Student: The target is the metallothiol transferase FosB from Shouchella clausii: MVNGINHMTFSVSNMDKAVSFYKHVFMEAPLVLGEKTAYFTIGGTWLALNLQPDIDRKEIRQSYTHIAFSIEESQLDAFYTRLLEAGADILPGRKRQVETEGKSIYFRDPDGHLLEVHTGTLAERLAHYEKTAPDMLVNIDEQNKK

The starting binder is an antibody Fv: VH: QVQLQESGPGLVKPSETLSLTCTVSGFSVSDYDWHWVRQAPGKGLEWLGVIFDNGGTNYNTPFTSRLTISVDTSKNQFSLKLSSVTAADTAVYYCARFSEVSAHHWGQGTLVTVSS VL: EIVLTQSPDFQSVTPKEKVTITCRASQSVGNDLHWYQQKPDQSPKLLIKHTKILASGIPSRFSGSGSGTDFTLTINSLEAEDAATYYCQQDRGFRVTFGQGTKLEIK

A model of the two together, with the target as the first chain:
Amino acid sequence: MVNGINHMTFSVSNMDKAVSFYKHVFMEAPLVLGEKTAYFTIGGTWLALNLQPDIDRKEIRQSYTHIAFSIEESQLDAFYTRLLEAGADILPGRKRQVETEGKSIYFRDPDGHLLEVHTGTLAERLAHYEKTAPDMLVNIDEQNKK
Amino acid sequence: QVQLQESGPGLVKPSETLSLTCTVSGFSVSDYDWHWVRQAPGKGLEWLGVIFDNGGTNYNTPFTSRLTISVDTSKNQFSLKLSSVTAADTAVYYCARFSEVSAHHWGQGTLVTVSS
Amino acid sequence: EIVLTQSPDFQSVTPKEKVTITCRASQSVGNDLHWYQQKPDQSPKLLIKHTKILASGIPSRFSGSGSGTDFTLTINSLEAEDAATYYCQQDRGFRVTFGQGTKLEIK
């Protein structure tokens, strides 16, 4: 039926600033680059940036809706450094048990879109919840079929 | 039309502070990242640093202790201060904007000579 | 720090010949490699951005190629006005470096 995420589209207010951010933070070159549109491959997924300069972004900056990308733990410090260099809004993370839930960095892009890089996997999360959340349905067998 | 224009003293004494200003027209200084680059006579281009639209800076490593880049939004300008200059700091200084999606912009350059 | 090394440092060439200038990066810059032309007493002028994209108004005799660490600027059928110094530039990581330059002279 559905085979995966085809692409993600982000509305950006300043194409030059947005392209500089995604190029630097994710160390990717744009595949398409124009004044109103840019395409990247980020973590193997097509990310489209579309220029929309005249919208209010306060609600975007308040929302918990976000995209999380996978990252190896050994790359977190370098990624954090690139976020600092880009002037990203880096959010405080919640406390987690690193060995069972993984580590994350939450940040916002120049237009307020919430993003995450995360070291954990769904399988690890399911195993953790199976031990610690007896009132919750945890279906390990369905994950293992993948 | 976007224009960048450097201004400041052409002669600076050793050990003093070199101070230059770049006046920006056609763009708001608040909306972009701005660079300083220099070129000693007969030599290549040397990047000094950048100031981002959020006020953060990145300086080339040899200049970290001596270089300050700042923005004055009321005058639509950004500035360079390089302290403790020597004859090795004699160069043409350029302000610049490097664009991902459009043209790059360079000032005309201004020669600063460090001499007694 | 990413170091860019150009080759050759200088070259004297005859009009209408093909010229090749190389730039090698000390680590991968992806496609974030740009080429500039600078004539005496002038500001640098962008020729090529992102490895191979010709800047507006630049003649089609200029082209760029490469990726990662090895990049080439090519001038097909050199003209007298192409006498200049050429620099490669990278801007990966919000830090900029330039190659040492390649001076072309026309005989």

How does it sit?

Tutor: The structures and binding effects discussed here are all predicted, not measured. Binder residues carry HC or LC, for heavy or light chain, and the others are the target's. Numbering is sequential along each chain.

The Fv straddles a target helix. In CDR-H3, HC Arg97, HC Ser99 and the backbone of HC Glu100 and HC Val101 converge on Asp16. HC Asp33 and HC Asp53 form salt bridges with Lys17, while HC Glu100, LC Asp32 and LC Asp91 surround Lys23. LC His50 rests against Leu33, and HC Phe52 and LC Phe94 reach a second helix at Glu85 and Ala86.

Student: What does HC D31L do?

Tutor: It is predicted to weaken binding. In CDR-H1, HC Asp31 hydrogen-bonds through its backbone to Asn14. Leucine may suit this polar spot poorly, but its modelled placement is too uncertain to tell.

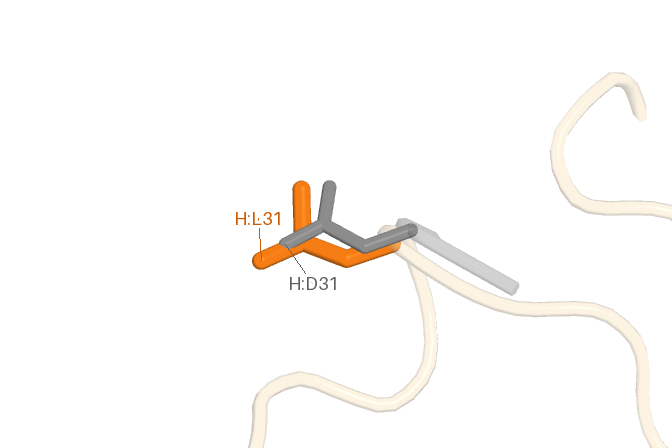
HC D31L, with the old side chain gray and the new one orange; target residues, blue in close-ups, are too distant to appear here. Each close-up shows one of several predicted models, with close polar atoms joined by dashes; the discussion ignores those that don't recur across predictions.

Student: And HC N58Y, in CDR-H2?

Tutor: The calculation disfavors it. HC Asn58 only grazes Glu85. The larger tyrosine cannot be placed reliably, so crowding is only a guess.

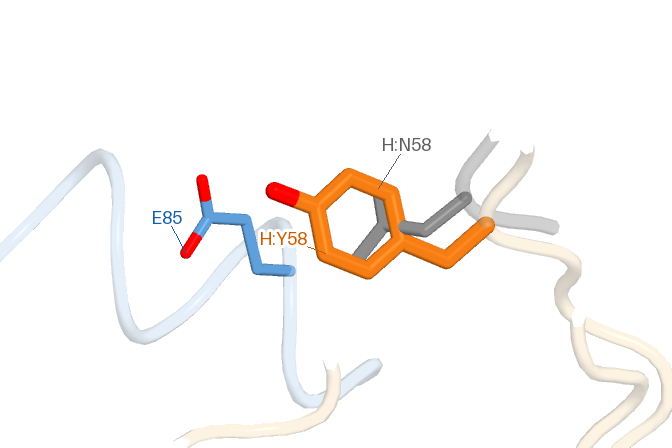
HC N58Y beside target Glu85.

Student: What about LC G93Q, in CDR-L3?

Tutor: Predicted binding is about the same, so glycine stays. Glutamine keeps the backbone hydrogen bond to His24 and adds packing against it. Losing the HC Asp33 salt bridge and some CDR-H3 packing may offset that.

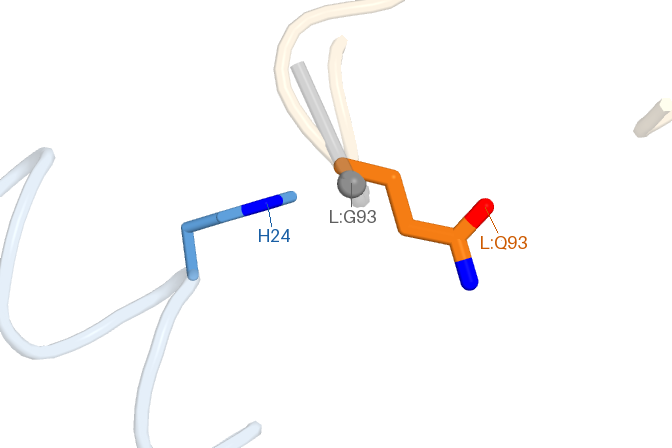
LC G93Q beside target His24.

Student: And LC R95K, in the same loop?

Tutor: It is slightly favored by the calculation and becomes the best design so far. Arginine has no consistent target contact, while lysine, also positive, just reaches Glu85. The benefit may be indirect: HC Asn58 now packs against Glu85 and LC Phe94 against Arg82, although the HC Asp33 salt bridge disappears.

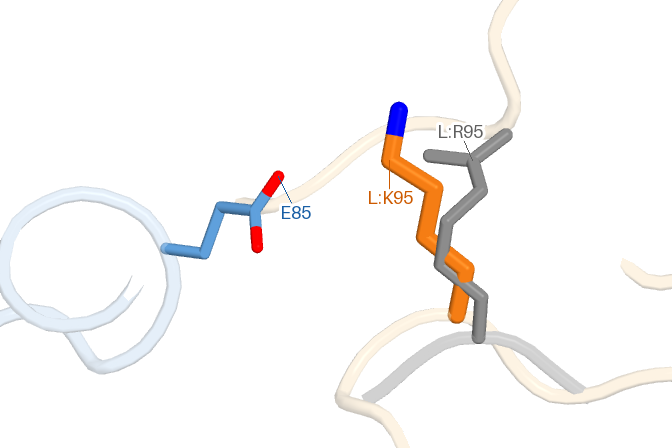
LC R95K near target Glu85.

Student: How does LC G93T fare on that design?

Tutor: It outperforms in silico and is kept. Threonine merely brushes His24, as glycine does in this background, so its own contacts do not explain the gain. Elsewhere, the LC Asp91 backbone gains a hydrogen bond to Lys23, and HC Val101 settles against Asp16.

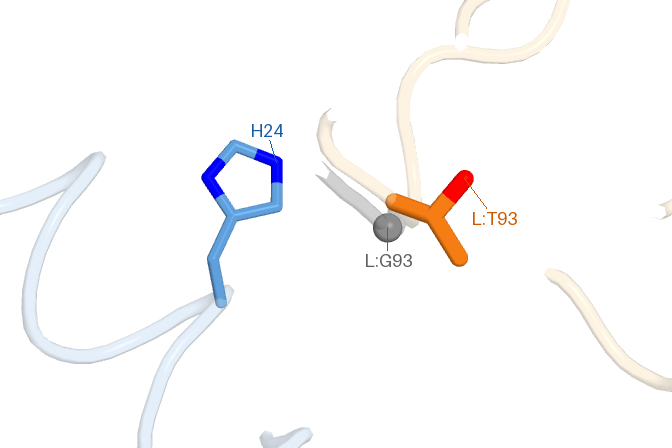
LC G93T beside target His24.

Student: What happens with HC D31E?

Tutor: It is computed to be neutral and is not adopted. The longer acid preserves both the charge and the hydrogen bond to Asn14, which comes from the backbone and need not depend on side-chain length.

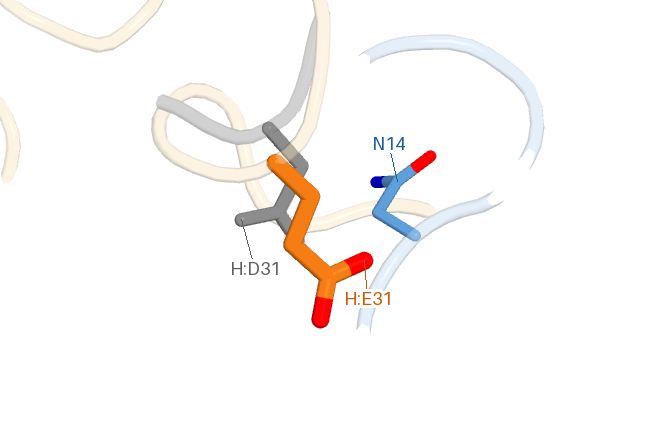
HC D31E near target Asn14.

Student: And HC E100N + LC D32E?

Tutor: The pair leaves predicted binding about level, and neither is kept. HC Asn100 trades the salt bridge with Lys23 for hydrogen bonds to Lys23 and Asp16, while LC Glu32 maintains its own bridge to Lys23. The new bonds may compensate for the lost charge pairing.

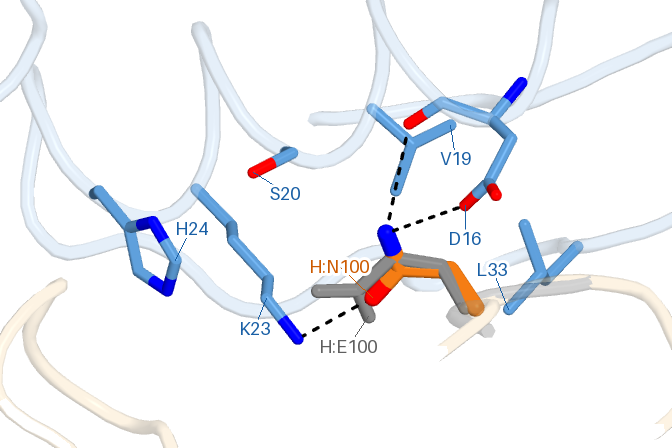
HC E100N among target Asp16, Val19, Ser20 and Lys23.

Student: What about LC H50M + LC R92K?

Tutor: This design underperforms in silico. Beforehand, LC His50 in CDR-L2 lies against Leu33, and LC Arg92 in CDR-L3 packs against Met27 and hydrogen-bonds to its backbone. Neither new residue has a dependable modelled position, and either could be responsible.

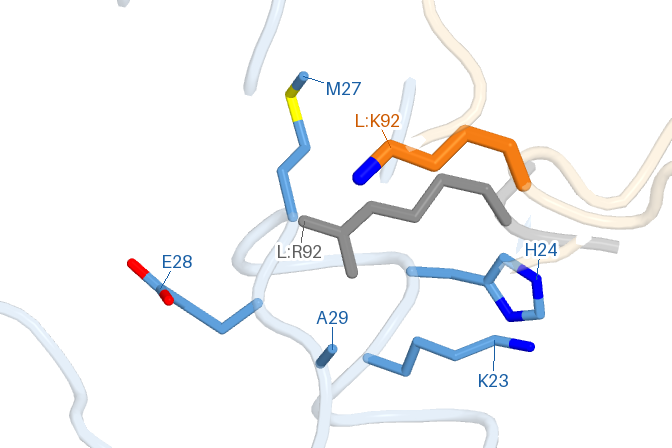
LC R92K near target Lys23, Met27, Glu28 and Ala29.

Student: And HC F52Y + LC R92E?

Tutor: Together they are predicted to destabilize the complex greatly. One adds a hydroxyl to the ring lying against Glu85, and the other reverses the charge beside Met27. Repulsion from nearby Glu28 is plausible, but the new geometry is uncertain and this design cannot separate the two effects.

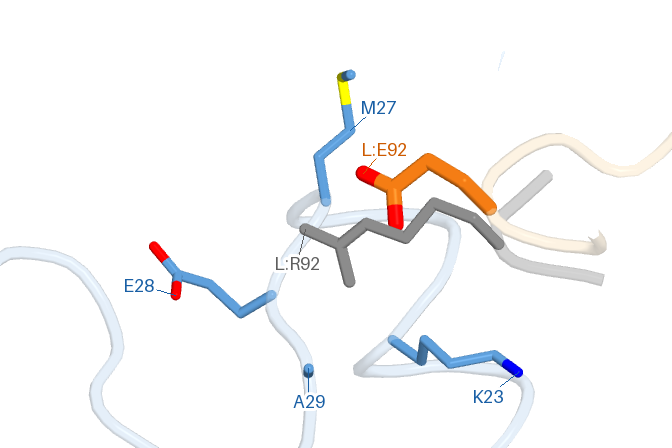
LC R92E near target Lys23, Met27, Glu28 and Ala29.

Student: What does LC R92F do?

Tutor: It is predicted to strengthen binding, giving a new best design so far. Arginine's hydrogen bond to Met27 goes, but the ring lies against Lys23, Met27, Glu28 and Ala29. Even charged residues offer nonpolar carbon for packing, and covering this patch appears to be worth more than that bond.

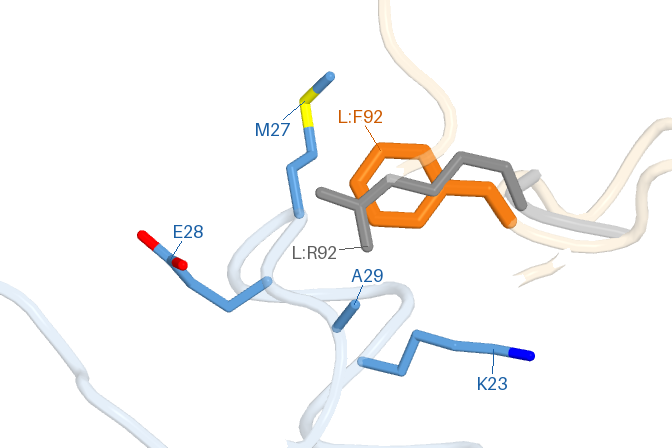
LC R92F near target Lys23, Met27, Glu28 and Ala29.

Student: And LC F94H?

Tutor: The calculation shows no real preference, so phenylalanine stays. Histidine retains the packing against His24, Glu85 and Ala86 and adds a hydrogen bond to His24. However, LC Phe92 loses its hold on Glu28 and Ala29, perhaps cancelling any gain.

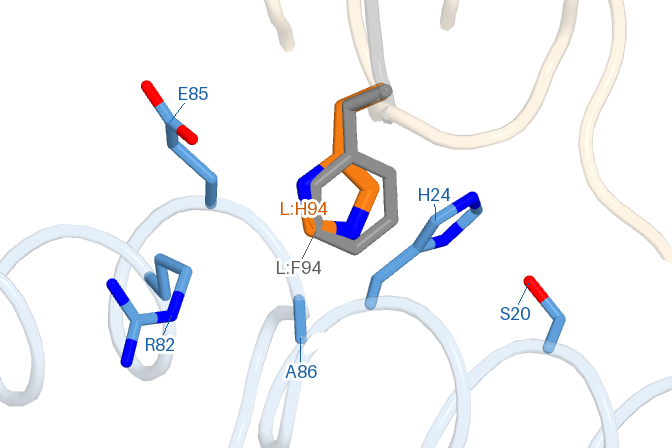
LC F94H among target His24, Glu85 and Ala86.

Student: How about HC E100D?

Tutor: Predicted binding hardly moves, and the replacement is dropped. The shorter acid still pairs with Lys23 but loses its backbone bond to Asp16. The binder also gives up packing at Leu33 while CDR-H2 gains some from Glu85 to Gly87, apparently an even trade.

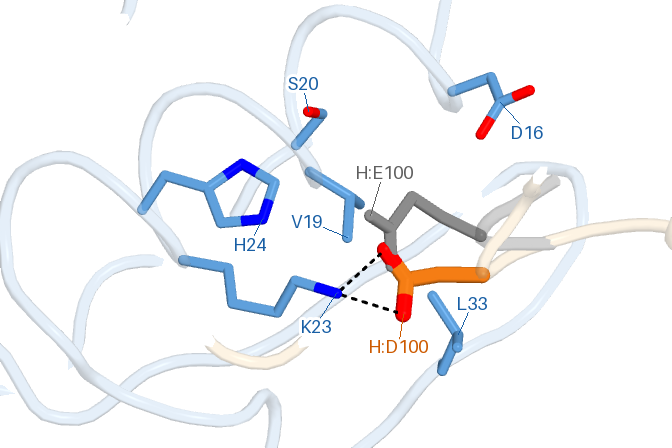
HC E100D among target Asp16, Val19, Lys23 and Leu33.

Student: And LC F94Q?

Tutor: It performs about equally in silico and is not retained. Like histidine, glutamine hydrogen-bonds to His24 and preserves phenylalanine's packing partners. This suggests the site needs filling, though not necessarily by an aromatic ring.

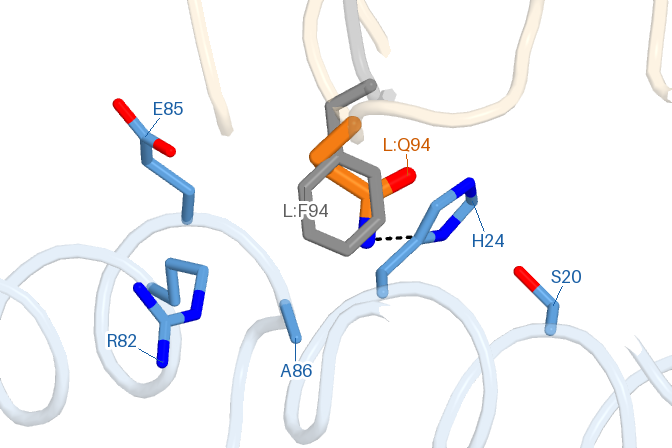
LC F94Q among target His24, Glu85 and Ala86.

Student: What about LC F92E?

Tutor: It is computed to be highly unfavorable. The ring covering Lys23 and the Met27 loop is removed, and glutamate finds no well-defined position. Here the acid is the only change, so it suffices for a large penalty, probably because a negative charge is costly to bury near Glu28.

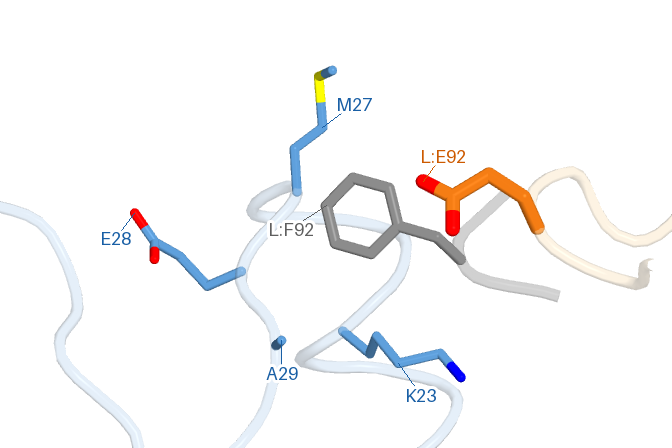
LC F92E near target Lys23, Met27, Glu28 and Ala29.

Student: And HC G56K + LC N31G?

Tutor: The pair is predicted to stabilize the complex, and both carry forward. Where glycine has no lasting contact, HC Lys56 lies against Gly87 and hydrogen-bonds to the Ala88 backbone. Its CDR-H2 neighbours HC Phe52 and HC Asn58 also gain contacts. In CDR-L1, LC Gly31 gives up asparagine's faint contact with Ala29. This design alone cannot apportion the credit.

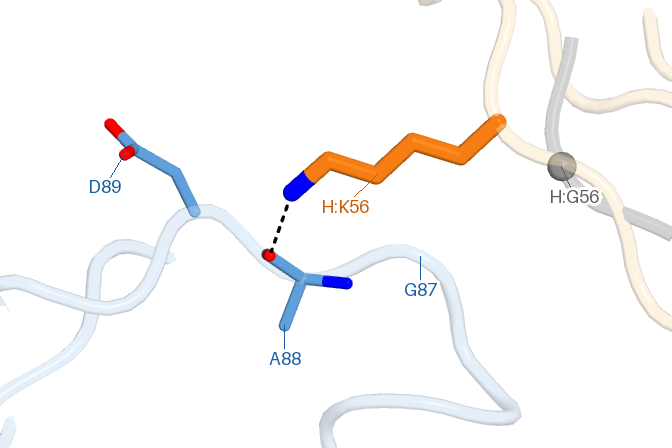
HC G56K beside target Gly87, Ala88 and Asp89.

Student: What does the reversion HC K56G show?

Tutor: It is slightly disfavored by the calculation, so lysine stays. Its contacts with Gly87 and Ala88 vanish, along with those its neighbours had gained. Since LC Gly31 remains, this isolates a modest contribution from the lysine.

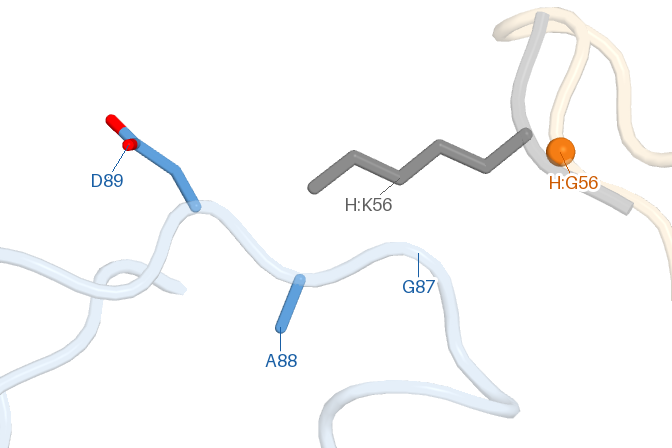
HC K56G beside target Gly87, Ala88 and Asp89.

Student: And HC F52T?

Tutor: It slightly outperforms in silico and is adopted. Phenylalanine packs against Glu85, Ala86 and Gly87, whereas the smaller threonine makes no persistent contact, and HC Lys56 loses its bond to Ala88. The contacts do not explain this improvement.

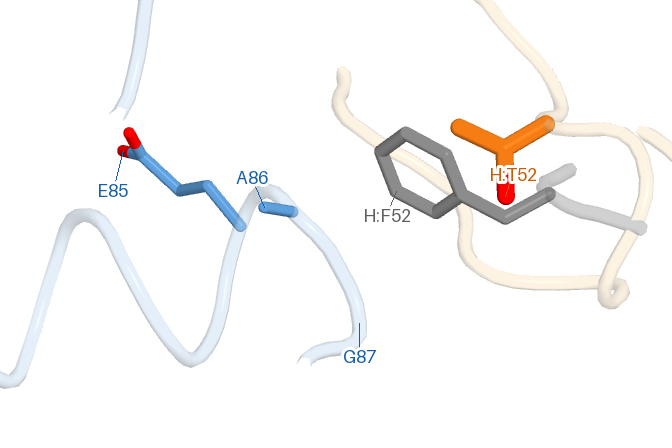
HC F52T near target Glu85, Ala86 and Gly87.

Student: How does LC T93G fare?

Tutor: Computed binding is essentially unchanged, and threonine remains. Glycine makes a backbone hydrogen bond to His24 in place of a glancing contact, with mixed gains and losses elsewhere. Threonine's earlier advantage seems to depend on the surrounding sequence.

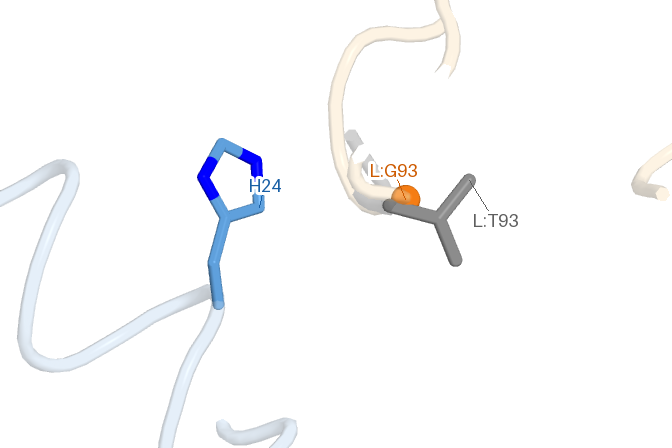
LC T93G beside target His24.

Student: And LC G30K, in CDR-L1?

Tutor: The calculation favors it, and it is kept. Glycine only skims Ala29, while lysine reaches Glu28 to form a salt bridge. That charge pairing likely outweighs the lost packing between LC Phe92 and Ala29.

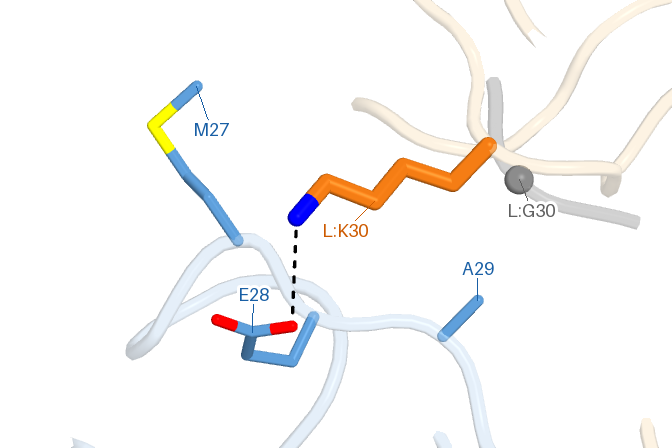
LC G30K near target Met27, Glu28 and Ala29.

Student: Which design is best overall?

Tutor: The one carrying HC F52T + HC G56K + LC G30K + LC N31G + LC R92F + LC G93T + LC R95K. It far outperforms the start in silico, and its interface is modelled with confidence. Its sequence is: VH: QVQLQESGPGLVKPSETLSLTCTVSGFSVSDYDWHWVRQAPGKGLEWLGVITDNGKTNYNTPFTSRLTISVDTSKNQFSLKLSSVTAADTAVYYCARFSEVSAHHWGQGTLVTVSS VL: EIVLTQSPDFQSVTPKEKVTITCRASQSVKGDLHWYQQKPDQSPKLLIKHTKILASGIPSRFSGSGSGTDFTLTINSLEAEDAATYYCQQDFTFKVTFGQGTKLEIK

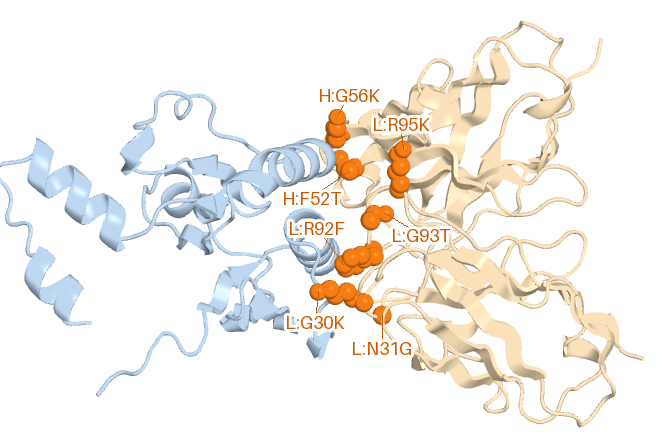
The final complex, with the target pale blue, the binder pale orange and side chains that differ from the start as orange spheres.

Student: So what does this target want from a binder?

Tutor: The predictions favor a core of complementary charges and hydrogen bonds: HC Arg97, HC Ser99 and the CDR-H3 backbone at Asp16, HC Asp53 at Lys17, and the acids HC Glu100, LC Asp32 and LC Asp91 around Lys23. HC Val101 and LC His50 cover Leu33.

Around that core, they favor phenylalanine at LC 92 against the Met27 loop, lysine at LC 30 for Glu28 and, more modestly, lysine at HC 56 near Glu85 and Gly87. LC 94 accepts phenylalanine, histidine or glutamine between the helices, and HC 52 needs no ring.

Above all, the predictions argue against glutamate at LC 92. They also disfavor leucine at HC 31, where either acid serves, tyrosine in place of asparagine at HC 58, and the combination LC H50M + LC R92K.